A histidine lies on a strand of the target, in a surface rich in tyrosines and close to a short acidic helix. The target is RPABC3 from Blastocystis, a subunit shared by RNA polymerases I, II and III, and its partner here is a 63-residue minibinder. All structures and outcomes below are computed, and none has been tested in the laboratory.

Target sequence: MSDSPILFEEIFEVRSVNPDGKAFEKVTRFAATSVTYGMDMLIDINTDIYPLKGTDRFSLVLASKLYKDNRPDPGVYMDYSKEHTLLDDYDYCMHGKVFKYQYKDDGKVLIYVSYGGLLMSLEGELKHIEKVKYGDRIYCLIRVIN

Starting binder: MERYLVKILNEPGAYVEFKNGKIIFYGKDDDGNDTEDVFDNIKELLAFLELKPELDYIIVKLK

Computed backbone of the complex, before any changes:
Amino acid sequence: MSDSPILFEEIFEVRSVNPDGKAFEKVTRFAATSVTYGMDMLIDINTDIYPLKGTDRFSLVLASKLYKDNRPDPGVYMDYSKEHTLLDDYDYCMHGKVFKYQYKDDGKVLIYVSYGGLLMSLEGELKHIEKVKYGDRIYCLIRVIN
Amino acid sequence: MERYLVKILNEPGAYVEFKNGKIIFYGKDDDGNDTEDVFDNIKELLAFLELKPELDYIIVKLK
Repeated sequence: MSDSPILFEEIFEVRSVNPDGKAFEKVTRFAATSVTYGMDMLIDINTDIYPLKGTDRFSLVLASKLYKDNRPDPGVYMDYSKEHTLLDDYDYCMHGKVFKYQYKDDGKVLIYVSYGGLLMSLEGELKHIEKVKYGDRIYCLIRVIN
Repeated sequence: MERYLVKILNEPGAYVEFKNGKIIFYGKDDDGNDTEDVFDNIKELLAFLELKPELDYIIVKLK
């Protein structure tokens, strides 16, 4: 079966913290670059509850659902604590919606996701992120790796 | 069994925990004292918070 929840998976290195100025006390913006695919990311993280640091490398997954089996994403808030899910493998998860999908002249794409107002932009070659579609509701999962 | 802290991002926002088959909402009373409201299911929680089921949220694994 090819019904994988994983839409995108990559390791990122933080390059700067709050590149455009002062952050609010609970949210920090990180600029990061990918290790494998040559992608650039800006991502807002709630550092009050998940203190990601400017020296961190992290694994990031974009997924269509948290279930590892064939169940579809329920489309509503669930109690995941009673079973094994993708949350087993990660520390921090945000749920949101792809609200902008921009094709660039150089053959790259730039996608924007809002996680309840926390923003992510991800730019790179279409072939690496083609499973992510405009209007998708997705999960962003993060685990720090040295 | 894992423990998760969930921050609901939809206005006005909320912190909840899933624990022992119950849902615990963490809030404050008018005097600023910490409070807990306990619910049996998501439907009751959403009705209490006056929220729609299409939520945006953060989940953090508690140790």

The binder's fifth strand pairs with the target's backbone at Asp91, Cys93 and His95. Each design is made from, and compared with, the best so far, called the incumbent. Swaps always refer to binder residues.

The first design combines E2W, Y4F and V6L. Binder Glu2 lies near the like-charged target Asp88, while on the first strand Tyr4 rests against target Tyr80, Ser81 and Leu87, and Val6 against Tyr77. The design ranks far worse, with no reliable placement on the target. Added bulk or the missing hydroxyl could be responsible, but the swaps cannot be separated.

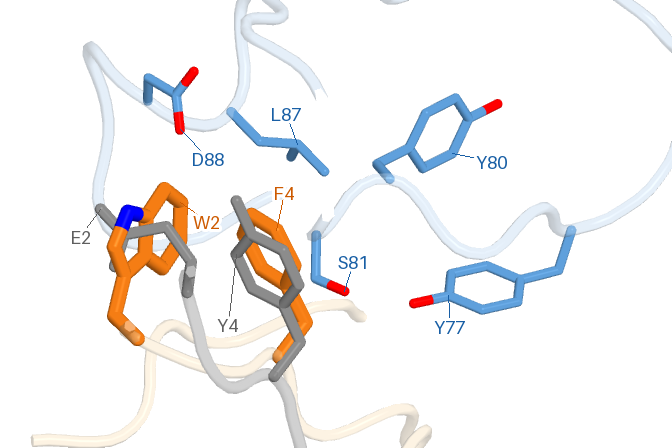
Y4F and E2W near target Tyr80, Leu87 and Asp88, with old side chains in gray, new ones in orange and target residues in blue. Dashes in these pictures mark polar contacts in a single prediction; some don't hold up in repeat predictions, and the text doesn't count them.

E2D shortens that same acidic residue, and D56N neutralizes a loop aspartate that hydrogen-bonds to the target's Gly116 backbone and forms a salt bridge with its Arg137. The result is a far better predicted binder and becomes the incumbent. Asp2 makes no lasting contact, and Asn56 lies against target His95 and Gly116. The whole binder shifts: its Val6 and Phe18 leave Tyr77, while its Leu5, Asn41 and Lys43 reach Ile49, Ser81 and Tyr67, respectively. Relief of repulsion near Asp88 may contribute, though neither swap can be credited alone.

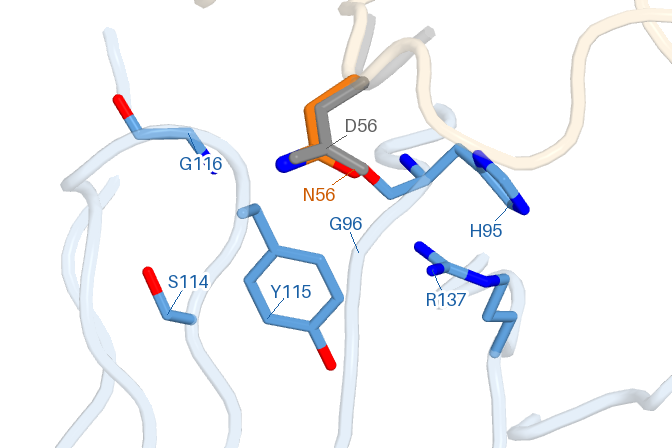
D56N beside target His95, Gly116 and Arg137.

Next come L55M and K61E. The backbone of binder Leu55 bonds to target His95. Binder Lys61 pairs with Asp91 and uses its side chain to hydrogen-bond to the target backbone at Leu87, Asp88 and Tyr90. The predicted loss is large, and no dependable complex forms. Glutamate is the likelier cause, since it cannot donate those bonds and brings negative charge to an acidic patch.

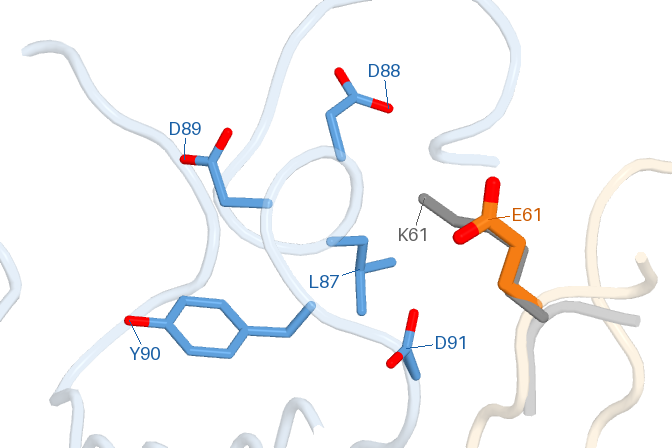
K61E beside target Leu87, Asp88, Tyr90 and Asp91.

D34Y and D37E, on the fourth strand, and K63R, at the C-terminus, replace residues with no sustained target contact. The design ranks about level, so the incumbent stays. Arg63 grazes target Asp91, and binder Glu50 gains a bond to the Leu66 backbone, but the swapped positions seem too peripheral to matter.

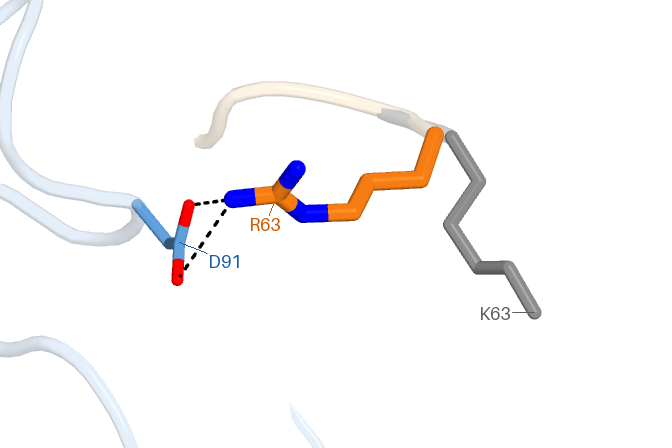
K63R near target Asp91.

N56L and Y57I alter neighbors at the start of the fifth strand. Binder Asn56 touches target His95 and Gly116, while Tyr57 pairs with the His95 backbone, lies against His95 and Tyr139, and hydrogen-bonds to the latter. This design underperforms badly in silico and has no well-defined pose. Both new side chains are purely aliphatic, so the loss of polar groups or of the aromatic ring may explain it.

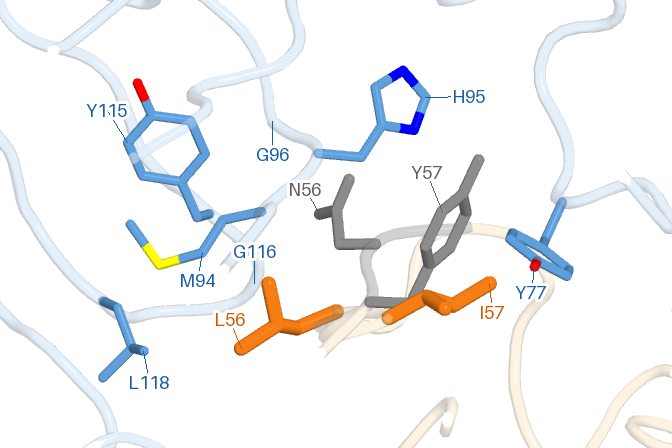
N56L and Y57I near target His95, Tyr115 and Gly116.

Another design joins L51V, Y57H and K61R. The binder's helical Leu51 touches target Pro74, Tyr57 engages His95 and Tyr139, and Lys61 bonds to the backbone around Asp88. It is a much poorer predicted binder, without a trustworthy placement. Histidine may be too short to replace tyrosine, and arginine's broad tip may not fit where lysine's does, although neither is tested alone.

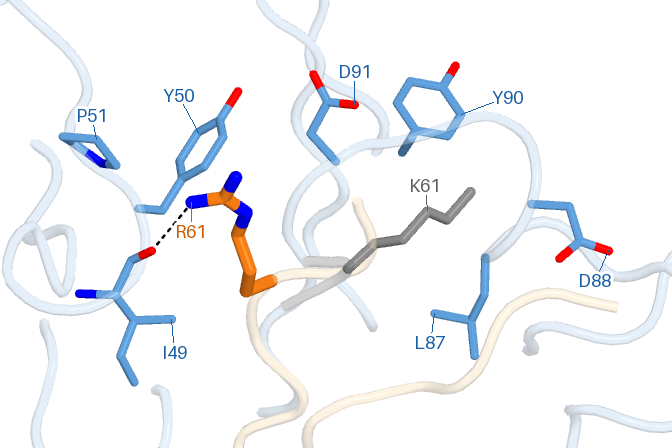
K61R near target Leu87, Asp88, Tyr90 and Asp91.

A47E changes a helix alanine that sits against target Tyr80, and N56H puts a ring in place of the asparagine touching His95 and Gly116. The pair ranks far below the incumbent, and the binder's position becomes uncertain. Either charge beside Tyr80 or crowding near Gly116 could be at fault.

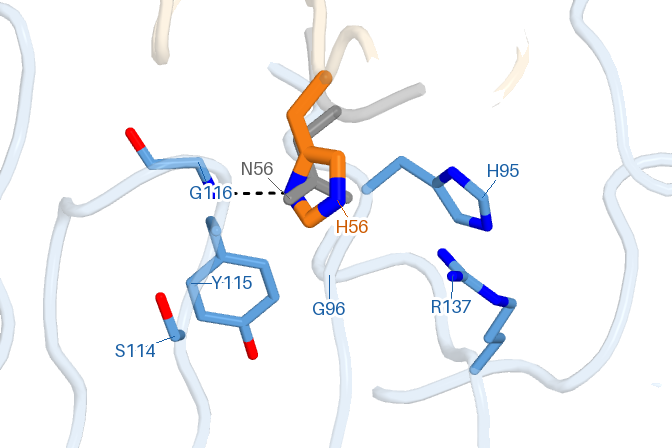
N56H beside target His95, Tyr115 and Gly116.

A47E appears again with L9F and L51K. The original Ala47, Leu9 and Leu51 contact target Tyr80, Gly116 and Pro74, respectively. A large predicted loss follows, although the binder still docks. Phe9 keeps the Gly116 contact, Glu47 only brushes Tyr67, and Lys51 holds nothing steadily. Binder Ile58 gains target Met94, but Asn41, Lys43 and Asn56 lose Ser81, Tyr80 and His95, suggesting that the interface has been nudged out of place.

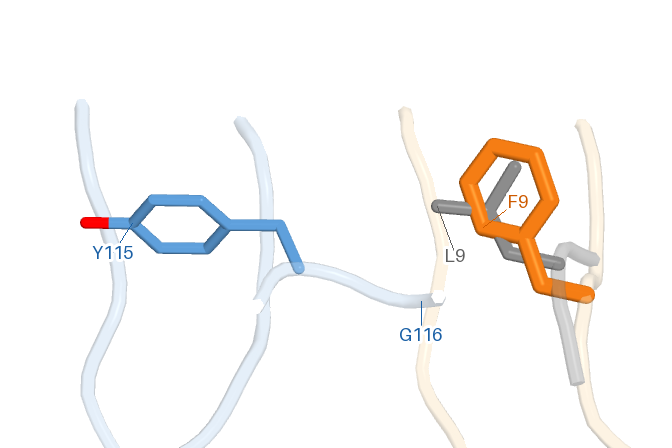
L9F next to target Tyr115 and Gly116.

L9Y, K43R and I58T touch separate parts of the interface. Binder Leu9 meets target Gly116, and Ile58 nestles against Tyr92 and Leu118. Binder Lys43 runs along Tyr80, Ser81, Glu83 and Thr85, bonds to the Glu83 backbone and forms a salt bridge with Asp88. The design ranks much worse and yields no credible pose. An oversized ring, a reshaped cation and a polar group in a hydrophobic patch are all plausible causes.

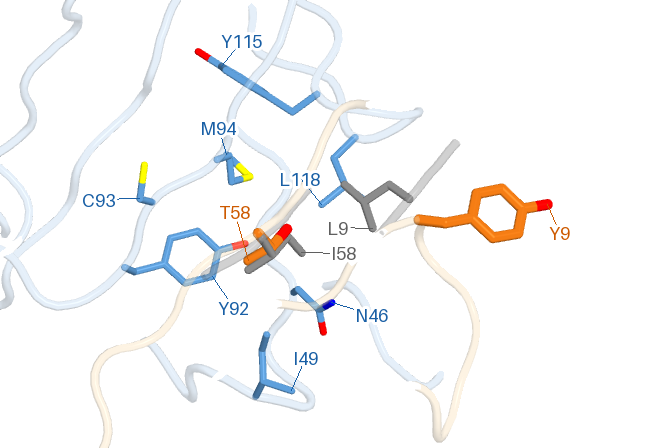
I58T and L9Y with target Ile49, Tyr92, Tyr115 and Leu118.

A47E and L51K are then tried by themselves, again replacing the residues that touch target Tyr80 and Pro74. The ranking hardly moves, and the incumbent is kept. Glu47 skims Tyr80, Lys51 finds no steady partner, and binder Lys43 loses its Tyr80 contact. Because this pair is tolerated, the earlier large loss with L9F traces to the phenylalanine, at least in that combination. By similar but looser reasoning, N56H probably accounts for the loss when it accompanied A47E.

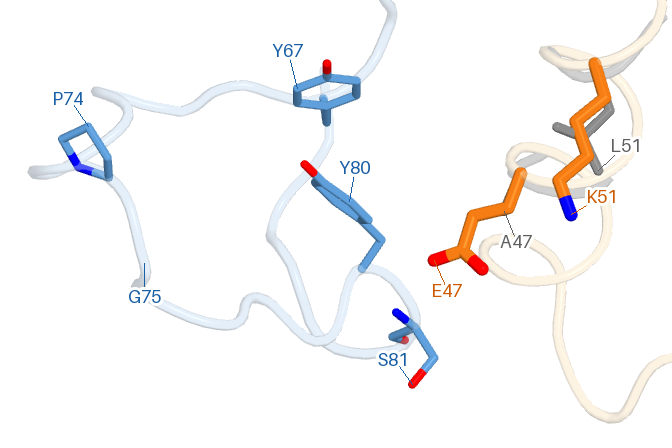
A47E and L51K near target Tyr67, Pro74 and Tyr80.

L46M changes a helix leucine in contact with target Leu66 and Leu87, while K61L replaces the lysine bonded to the backbone around Asp88. Predicted binding falls sharply, and no convincing complex emerges. Leucine cannot supply the amine's hydrogen bonds, a likely reason, though the more flexible methionine may share the blame.

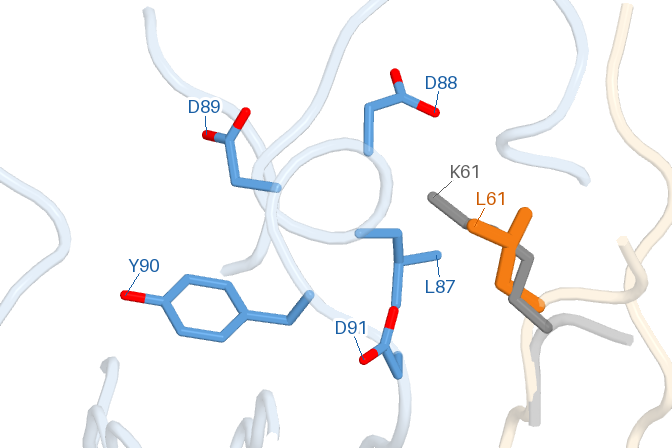
K61L beside target Leu87, Asp88, Tyr90 and Asp91.

L46I, A47G and E50A all fall on the binder's helix. Leu46 contacts target Leu66 and Leu87, Ala47 contacts Tyr80, and Glu50 lightly touches Lys65, Leu66, Tyr67, Pro74 and Tyr139. The design outperforms the incumbent in silico and takes its place. Ile46 keeps both leucines and adds target Tyr67 and Thr85, while Gly47 just reaches Tyr67 and Ala50 just reaches Tyr139. Binder Tyr4 leaves Leu87. Smaller side chains may let the helix settle around the isoleucine, but the gain belongs to the swaps together.

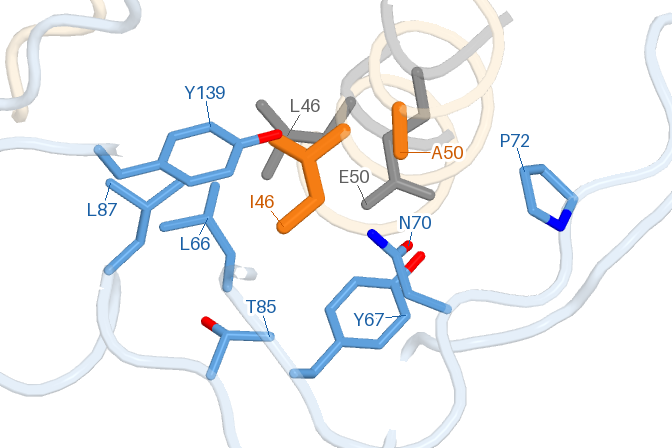
L46I and E50A among target Leu66, Tyr67, Thr85, Leu87 and Tyr139.

L51Q changes a leucine that now has no stable contact, and N56D restores the starting aspartate beside target His95 and Gly116. There is no clear predicted gain or loss, and neither swap is retained. Gln51 grazes target Asp73 and Pro74. Asp56 touches Tyr115 and hydrogen-bonds to His95 and the Gly116 backbone, while binder Ile58 loses Leu118. Position 56 apparently accepts either small polar residue here, which cautions against attributing the earlier large gain to neutralization alone.

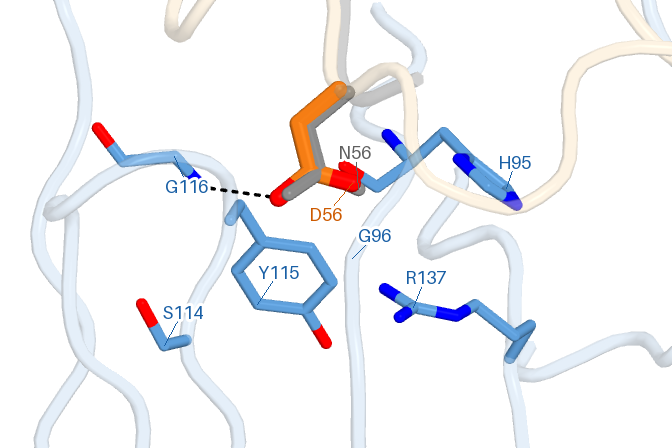
N56D beside target His95, Tyr115 and Gly116.

P53Y and V60F both introduce aromatic rings. The backbone of binder Pro53 bonds to target Arg137, and Val60, on the pairing strand, fits against Ile49 and Tyr92. The design ranks far worse, with no settled binding mode. Phenylalanine may overfill the valine's space, or removing proline may loosen the loop that leads into the strand.

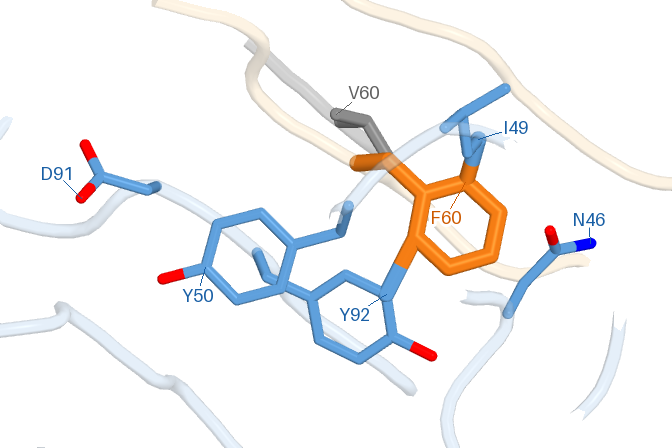
V60F near target Asn46, Ile49 and Tyr92.

K7L, G47A and L51Q replace residues with little hold on the target: Lys7 brushes target Asn46, Gly47 brushes Tyr67, and Leu51 has no regular partner. In silico the design performs much like the incumbent, which stands. Leu7 reaches target Ile49, Ala47 regains Tyr80, and Gln51 skims Pro74. These additions may be offset elsewhere, as binder Ile46 loses Thr85 and Ile58 loses Ile49 and Leu118.

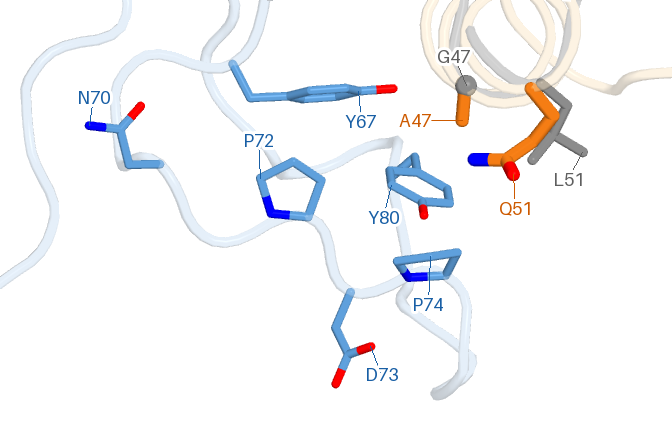
G47A and L51Q near target Tyr67, Pro74 and Tyr80.

F48V shrinks a helix residue with no persistent target contact, and K61E again replaces the lysine that bonds to the target's Leu87 and Asp88 backbone and pairs with Asp91. This is a far poorer predicted binder that cannot be placed reliably. The smaller valine might disturb the binder's own fold. However, glutamate, arginine and leucine at position 61 have each accompanied large losses, which implicates the lysine even though it is never swapped alone.

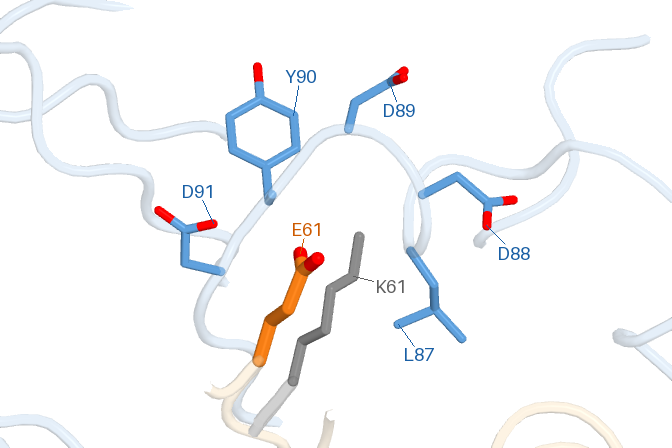
K61E with target Leu87, Asp88 and Asp91.

The best design overall carries E2D and D56N together with L46I, A47G and E50A. It ranks far better than the start, and its interface is predicted with confidence.

Final binder: MDRYLVKILNEPGAYVEFKNGKIIFYGKDDDGNDTEDVFDNIKELIGFLALKPELNYIIVKLK

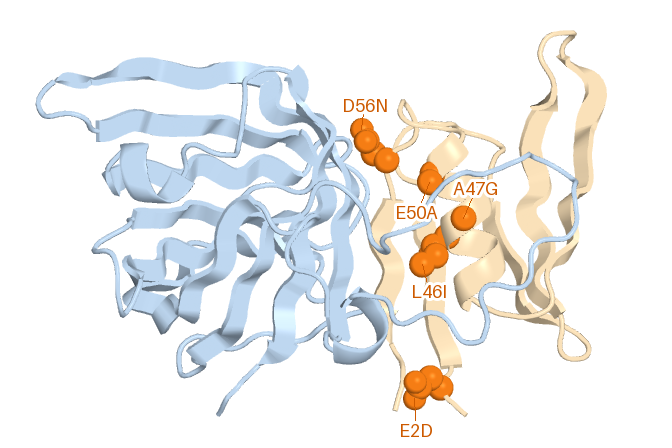
The final complex, with the target in pale blue, the binder in pale orange and side chains that differ from the start as orange spheres.

The predictions favor a binder whose strand pairs with the target backbone, through positions 57, 59 and 61, at His95, Cys93 and Asp91. Along that strand they favor tyrosine at 57 for target His95 and Tyr139, branched aliphatic residues at 58 to 60 for Ile49, Leu87, Tyr92 and Leu118, and lysine at 61 to donate hydrogen bonds to the backbone around Asp88. Just before it, the binder's loop bonds to target Arg137 and His95, and position 56 suits asparagine or aspartate.

On the helix, the favored arrangement has Lys43 reaching target Asp88, Ile46 set among Leu66, Tyr67, Thr85 and Leu87, and a small residue at 50. Binder positions 47 and 51 appear permissive, as do 34, 37 and 63. Elsewhere, Leu5 and Leu9 cover target Ile49 and Gly116, and an aromatic ring at 9 is disfavored. The predictions also argue against leucine or histidine at 56, a bulky ring at 60, and replacing Tyr57 or Lys61, though these warnings rest on swaps made in combination.